# Mutations in a minibinder against a Chloroflexales histidine kinase

The target is a histidine kinase from Chloroflexales, and the sequence shown may be a single domain of it.

Target sequence: MSFILIVDDNFDNRHIIGQMLSFSGFAVELASDAQTALDIARQRRPSLILMDLSMPGLDGWTATEYVKRDPHLHDVPVVAVSGHVTRNDIERAKRAGCNEFLPKPIDYEHLIKIAQRYTRKN

The site is mostly helical. It includes the target's nonpolar and aromatic F11, I16, M20, F23, Y108 and I112, the polar N13, H15, Q19 and S24, the acidic D12 and E109, and N10 in a loop.

Starting binder sequence: SREARIRRYKRKIERTKYLKKANLKGMYKFYMKTFAKELGIDPKEIEEKDLTPKQRRQLKKLLRKARDLKNDRIARYKRKLKEEEAKQ

In silico complex, binder last:
């Protein structure tokens, strides 16, 4: 079953994003940290990962690199989510393998378009 | 330092209040646009009075849930700030 994996250490953020995607007909799974997210993804491959970049411990940039190096996950699209949108943050996200960058506060129409784009095929 | 932690919590409170306002506004606009499509109304013209009773209840429930989550986070930061301010 296809699903979107939402990774954010803030309970409110991940649940609000999950609510918006669920309302729009997408199946979601929530992870409160990067290690939990990686564990979920390895057990059940997501169609898309929404990765908060600013998490304590294992950050979203490093977690994205791990996704892209994993032979079973490397082609799973990763969309970076961040409240701090500097040019350096965007460049770092691109180097880690992020497909797009979604700034906070989230434009929910844009979020749904991203979800549709990356979960449509196959 | 204690002073740095106090400044950090104050910034977190203000940032969360800003994000709460922006998030709720964005969610409202998105839900109303979706309901406009269901009703065949121009999204630029829809008003809450146009919603069915079911849609109005759904809108209220979804926005309340999100508001409560943000308020809980703000309350947690305020408690941590008060704890830091009380230390000697």
């Amino acid at each position: 079953m296809s699903f979107i994996l939402i990774v954010d250490d803030n309970f409110d953020n991940r649940h609000i994003i999950g609510q918006m995607l669920s309302f729009s007909g997408f199946a979601v799974e929530l992870a409160s940290d990067a290690q939990t997210a990686l564990d979920i993804a390895r057990q059940r491959r997501p169609s898309l990962i929404l990765m908060d970049l600013s998490m304590p411990g294992l950050d979203g940039w490093t977690a994205t690199e791990y996704v892209k190096r994993d032979p079973h996950l490397h082609d799973v699209p990763v969309v970076a989510v961040s409240g701090h949108v500097t040019r350096n943050d965007i460049e770092r996200a691109k180097r880690a393998g992020c497909n797009e960058f979604l700034p906070k506060p989230i434009d929910y129409e844009h979020l749904i378009k991203i979800a549709q784009r990356y979960t449509r095929k196959n | 330092s204690r002073e740095a932690r106090i400044r950090r919590y104050k910034r977190k409170i203000e940032r969360t209040k800003y994000l709460k306002k922006a998030n709720l506004k964005g969610m409202y606009k998105f839900y109303m646009k979706t309901f406009a499509k269901e009703l065949g109304i121009d999204p630029k013209e829809i008003e809450e009075k146009d919603l069915t009773p079911k849609q109005r209840r759904q809108l209220k429930k979804l926005l309340r849930k999100a508001r409560d989550l943000k308020n809980d986070r703000i309350a947690r930061y305020k408690r941590k700030l008060k704890e830091e301010e009380a230390k000697q």

This 88-residue minibinder meets the site with two helices. Each candidate changes one binder residue in the parent sequence, meaning the best design so far, and is compared with it. All structures and effects on binding come from a computational model's predictions, and none is measured.

## G26I

What happens when G26, in the binder's first helix, becomes isoleucine?

Result: G26I is predicted to impair binding severely. The glycine only grazes the target's Y108, and with isoleucine the model cannot place the binder reliably. There is probably too little room for a branched side chain.

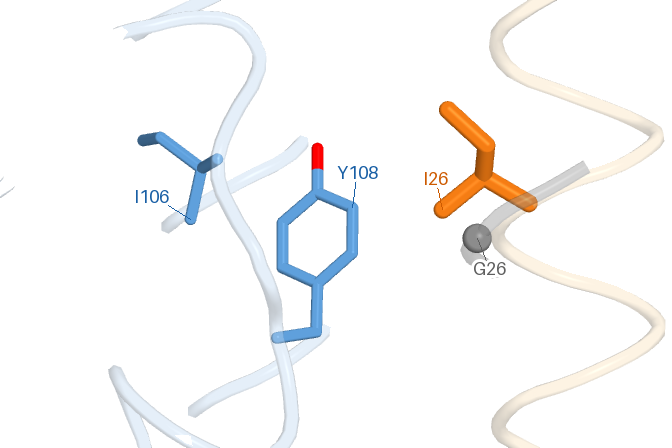
G26I is shown near the target's I106 and Y108, with the old side chain gray, the new one orange and target residues blue. These views use one predicted model apiece and draw its polar contacts as dashes; some don't hold up in repeat predictions, and the text doesn't count them.

## K33Q

How does glutamine fare in place of K33 in the first helix?

Result: The candidate underperforms by a wide margin in silico. K33 lies against the target's E109 and forms a salt bridge with it. Glutamine is polar but uncharged, which may be why no convincing complex emerges.

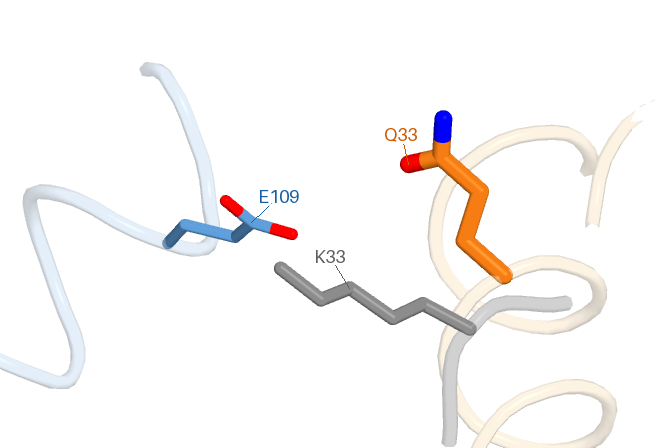
K33Q is shown beside the target's E109.

## Y31I

What is the effect of exchanging the first helix's Y31 for isoleucine?

Result: Y31I is predicted to improve binding and joins the parent sequence. Isoleucine keeps the tyrosine's packing against the target's M20 and F23 but gives up its hydrogen bond to Q19. Elsewhere, the binder's L62 loses a backbone hydrogen bond to Q19, while its K65 and Y18 gain contact with the target's Q19 and P105, respectively. A smaller nonpolar residue may let the helices settle more favorably.

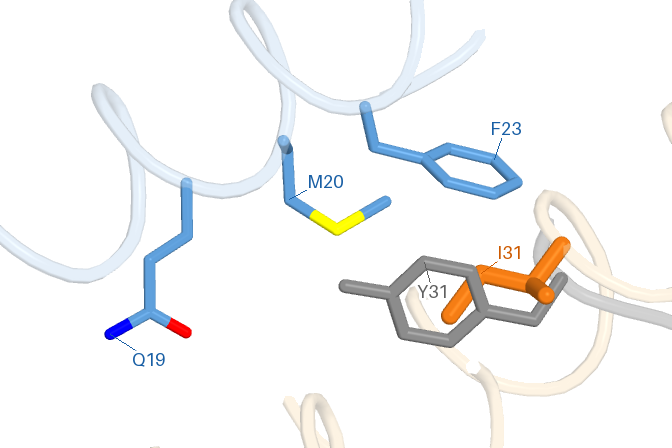
Y31I appears with the target's Q19, M20 and F23.

## K65Q

What follows when K65, in the second helix, becomes glutamine?

Result: The mutation is predicted to be neutral, and the parent sequence keeps K65. Lysine rests against the target's Q19, whereas glutamine hardly reaches it. Neither that contact nor the positive charge seems to contribute much.

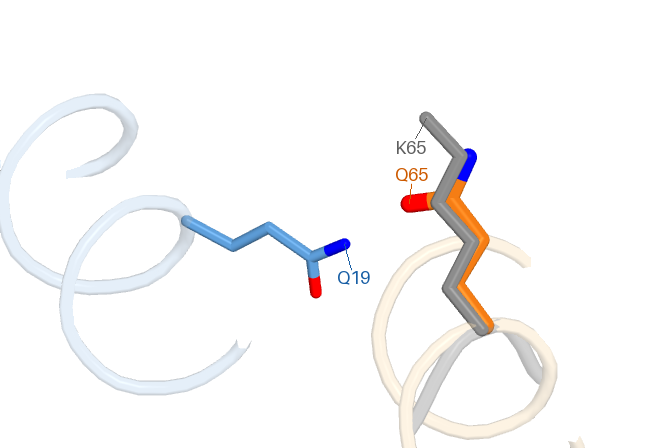
K65Q is drawn next to the target's Q19.

## N23D

How does aspartate compare with N23 in the first helix?

Result: N23D is predicted to be strongly deleterious. The asparagine lightly brushes the target's I16, P105, I106 and Y108, and the aspartate variant has no dependable docked arrangement. The two residues are similar in shape, so a negative charge in largely nonpolar surroundings is the likely problem.

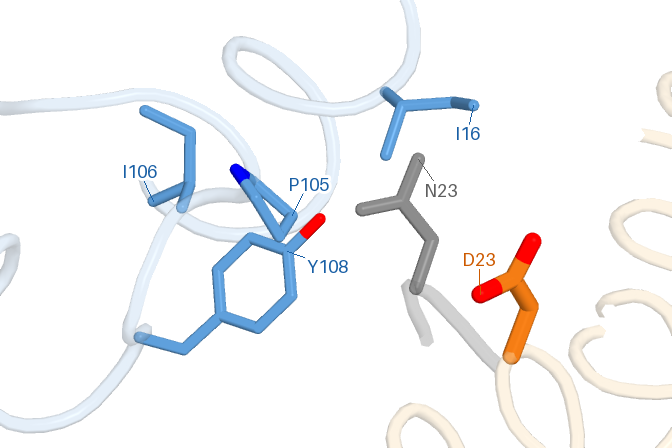
N23D is overlaid on the parent's pose, near the target's I16, P105, I106 and Y108.

## L19H

What does histidine do in place of the first helix's L19?

Result: This candidate outperforms the parent sequence in silico, so L19H is carried forward with Y31I. Leucine sits against the target's P105, while the more polar histidine makes no lasting contact with the target. The contacts do not explain the gain.

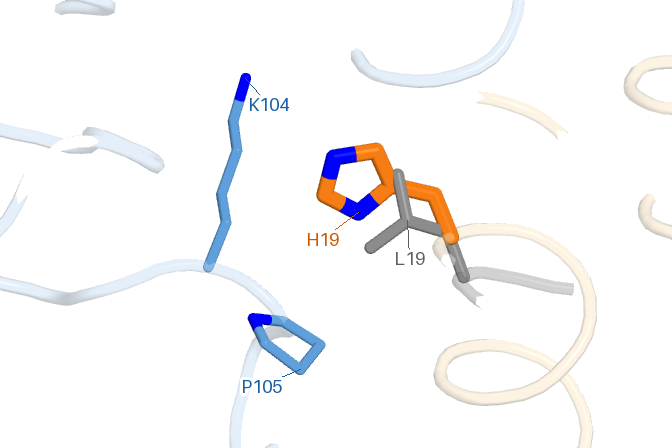
L19H is shown with the target's K104 and P105.

## I31L

What happens when the binder's I31 is replaced by its isomer, leucine?

Result: I31L is predicted to impair binding greatly. Isoleucine nestles against the target's M20 and F23, but leucine leaves the binder's position uncertain. Since both tyrosine and isoleucine support a modelled complex, the exact shape seems to matter more than size or hydrophobicity alone.

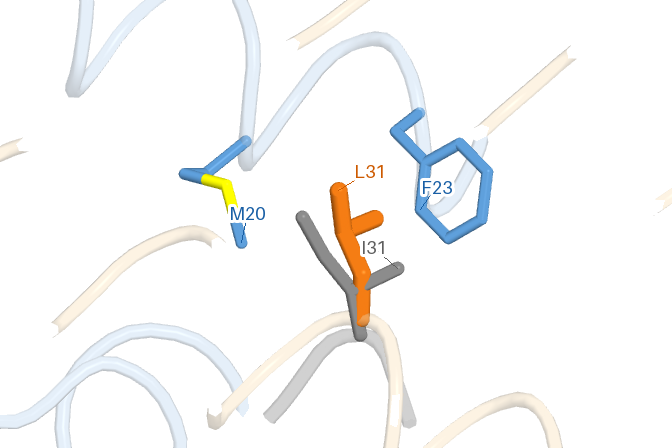
I31L appears beside the target's M20 and F23.

## M27Y

How does the design respond to tyrosine at the first helix's M27?

Result: It underperforms heavily in silico. Methionine contacts the target's M20 and Y108, and with tyrosine the model finds no reliable fit. A flexible chain can probably adapt to this space in a way that a rigid, bulky ring cannot.

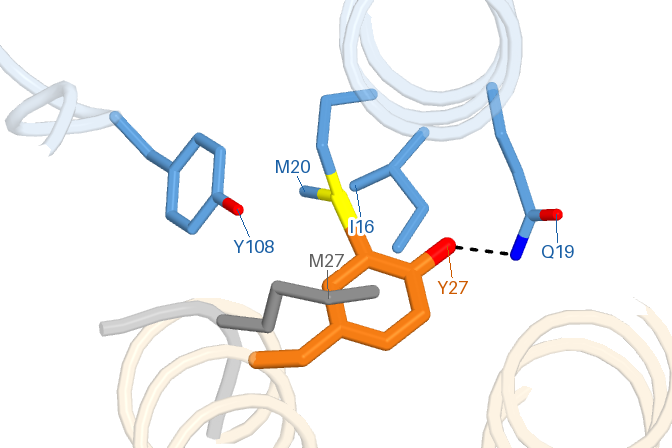
M27Y is drawn among the target's I16, Q19, M20 and Y108.

## F30Y

What comes of adding a hydroxyl to F30 in the binder's first helix?

Result: F30Y is predicted to be highly deleterious. Both rings touch the target's M20, F23, Y108, E109 and I112, so the contacts alone do not account for the difference. One possible cost is burying the hydroxyl without a good hydrogen-bond partner.

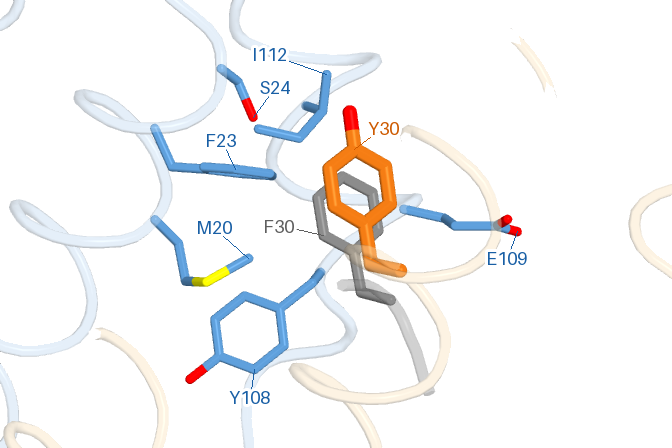
F30Y is shown with the target's M20, F23, S24, Y108, E109 and I112.

## K33A

What is the effect of shortening the binder's K33 to alanine?

Result: The mutation is predicted to impair binding sharply. Alanine cannot form the salt bridge to the target's E109, and the binder no longer docks convincingly. Together with K33Q, this suggests that the charge matters, since neither a polar nor a small, helix-friendly residue substitutes for it.

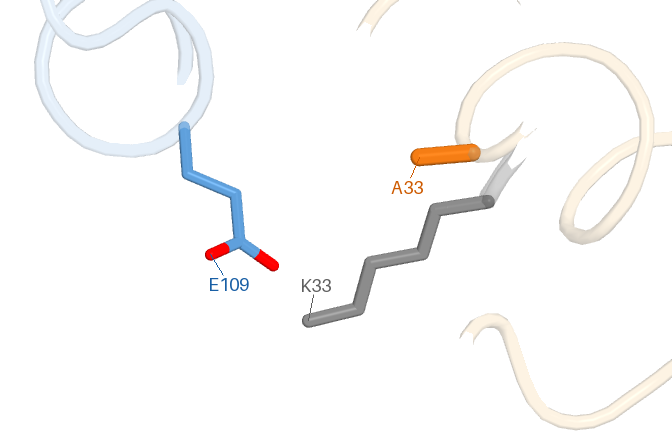
K33A is overlaid on the parent's pose, beside the target's E109.

## R73M

How does methionine fare at R73 in the second helix?

Result: In silico, R73M greatly underperforms. Arginine hydrogen-bonds to the target's N10 and lies along D12, forming a salt bridge with it. Methionine offers length without the charge or hydrogen-bond donors, which plausibly explains why the modelled complex becomes unreliable.

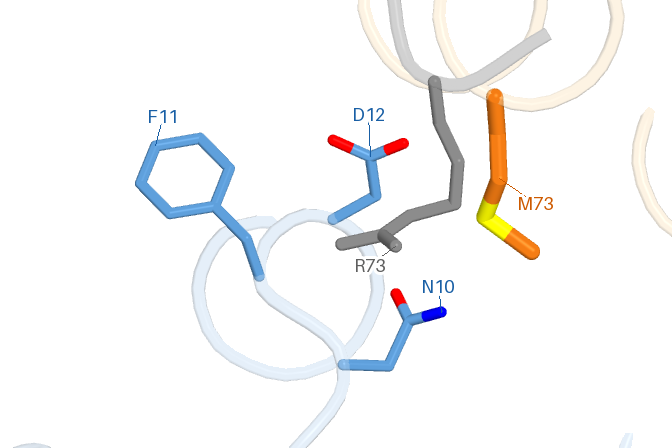
R73M appears with the target's N10, F11 and D12.

## K65M

How does methionine fare at the binder's K65?

Result: K65M is predicted to be beneficial and enters the parent sequence alongside Y31I and L19H. Methionine retains the contact with the target's Q19 and also reaches I16. Because uncharged glutamine makes little difference here, the gain probably comes from added nonpolar packing more than from removing the charge.

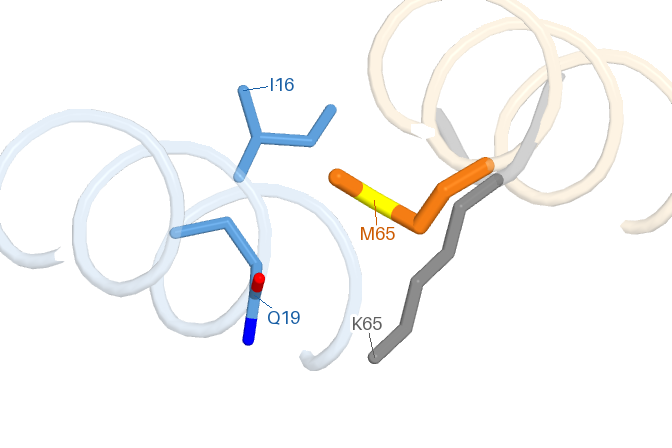
K65M is drawn with the target's I16 and Q19.

## G26V

What happens with valine at the binder's G26?

Result: G26V is predicted to be severely deleterious. Glycine just skims the target's Y108, and valine, like isoleucine, yields no trustworthy placement. Both branch close to the backbone and may block the first helix from approaching the target.

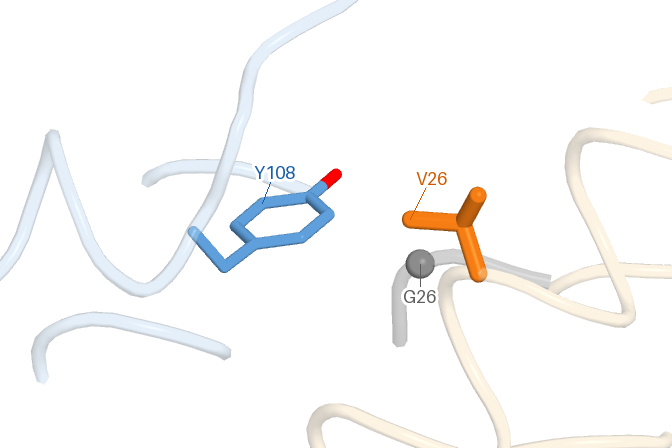
G26V is overlaid on the parent's pose, near the target's Y108.

## A66E

What follows when the second helix's A66 becomes glutamate?

Result: The candidate underperforms in silico, though less drastically than G26V. Either residue contacts the target's I16, and the binder's M65 now also touches the target's H15. The cost of putting a carboxylate against nonpolar I16 may outweigh that addition.

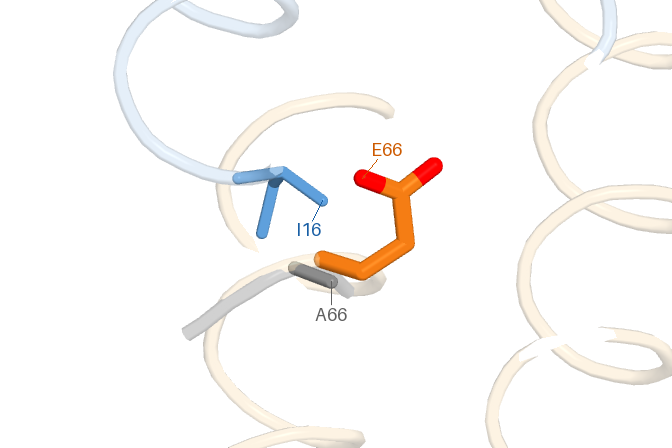
A66E is shown beside the target's I16.

## R73Y

What does tyrosine do in place of the binder's R73?

Result: R73Y is predicted to impair binding substantially. The hydrogen bond to the target's N10 and the salt bridge to D12 give way to glancing contacts. The binder's N23 also loses a hydrogen bond to the target's Y108, and its L69 loses contact with the target's I16. As with methionine, an uncharged residue seems unable to anchor this end of the interface.

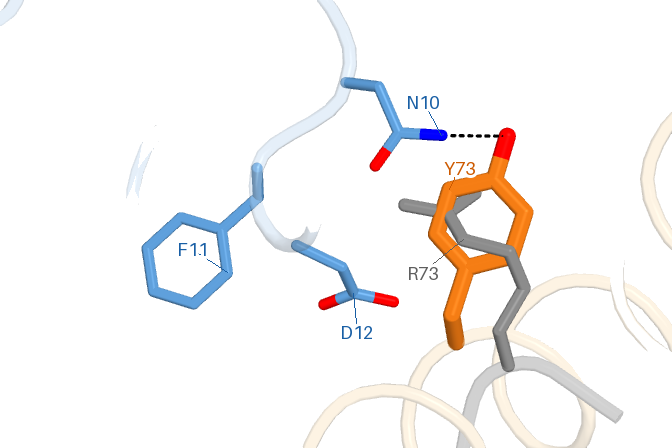
R73Y is drawn near the target's N10, F11 and D12.

## H19L

What happens when the binder's H19 returns to leucine, with M65 now present?

Result: The reversal underperforms markedly in silico. Histidine has no persistent target contact, yet with leucine the binder cannot be positioned with confidence. The direction agrees with L19H, but the contacts leave the effect unexplained, particularly as earlier designs with L19 do dock in the model.

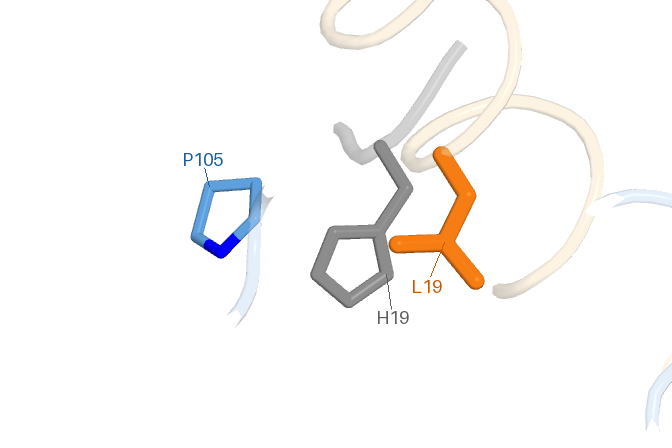
H19L appears near the target's P105.

## F35N

How does asparagine compare with F35 in the first helix?

Result: F35N is predicted to be strongly deleterious. Phenylalanine leans on the target's F23, and the asparagine variant has no well-defined binding mode. A short, polar amide probably cannot replace the packing between aromatic rings.

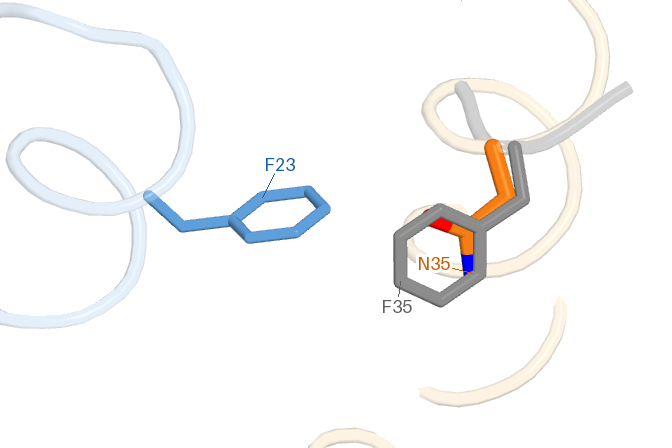
F35N is overlaid on the parent's pose, beside the target's F23.

## The final design: L19H/Y31I/K65M

The best design carries L19H/Y31I/K65M. It far outperforms the starting binder in silico, and its interface is predicted with confidence.

Final binder sequence: SREARIRRYKRKIERTKYHKKANLKGMYKFIMKTFAKELGIDPKEIEEKDLTPKQRRQLKKLLRMARDLKNDRIARYKRKLKEEEAKQ

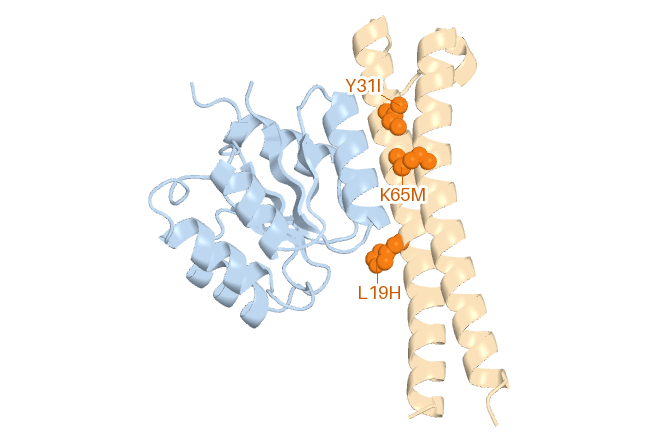
The whole final complex is shown with the target pale blue, the binder pale orange and the L19H/Y31I/K65M side chains as orange spheres.

## What this target wants from a binder

The predictions favor a closely fitted nonpolar center. On the binder's first helix, flexible M27 meets the target's I16, M20 and Y108, while aromatic F30 and branched I31 cover its M20 and F23. The binder's T34, F35, Q58 and L62 also surround that F23. On the second helix, nonpolar M65, A66 and L69 gather around the target's I16.

Around this center, the predictions favor matched polar partners. The binder's K33 pairs with the target's E109, its R73 with D12 and N10, and its neutral N23 with Y108. Histidine is preferred to leucine at binder position 19, for reasons the contacts do not reveal.

The binder changes to avoid, on these predictions, are removing the positive charge at 33 or 73, placing an acid at 23 or 66, replacing G26 with a branched residue, and trading the ring at 35 for a small polar group. Even tyrosine at 27 or 30, or leucine at 31, is expected to weaken binding greatly, which suggests that the center needs a precise shape as well as nonpolar chemistry.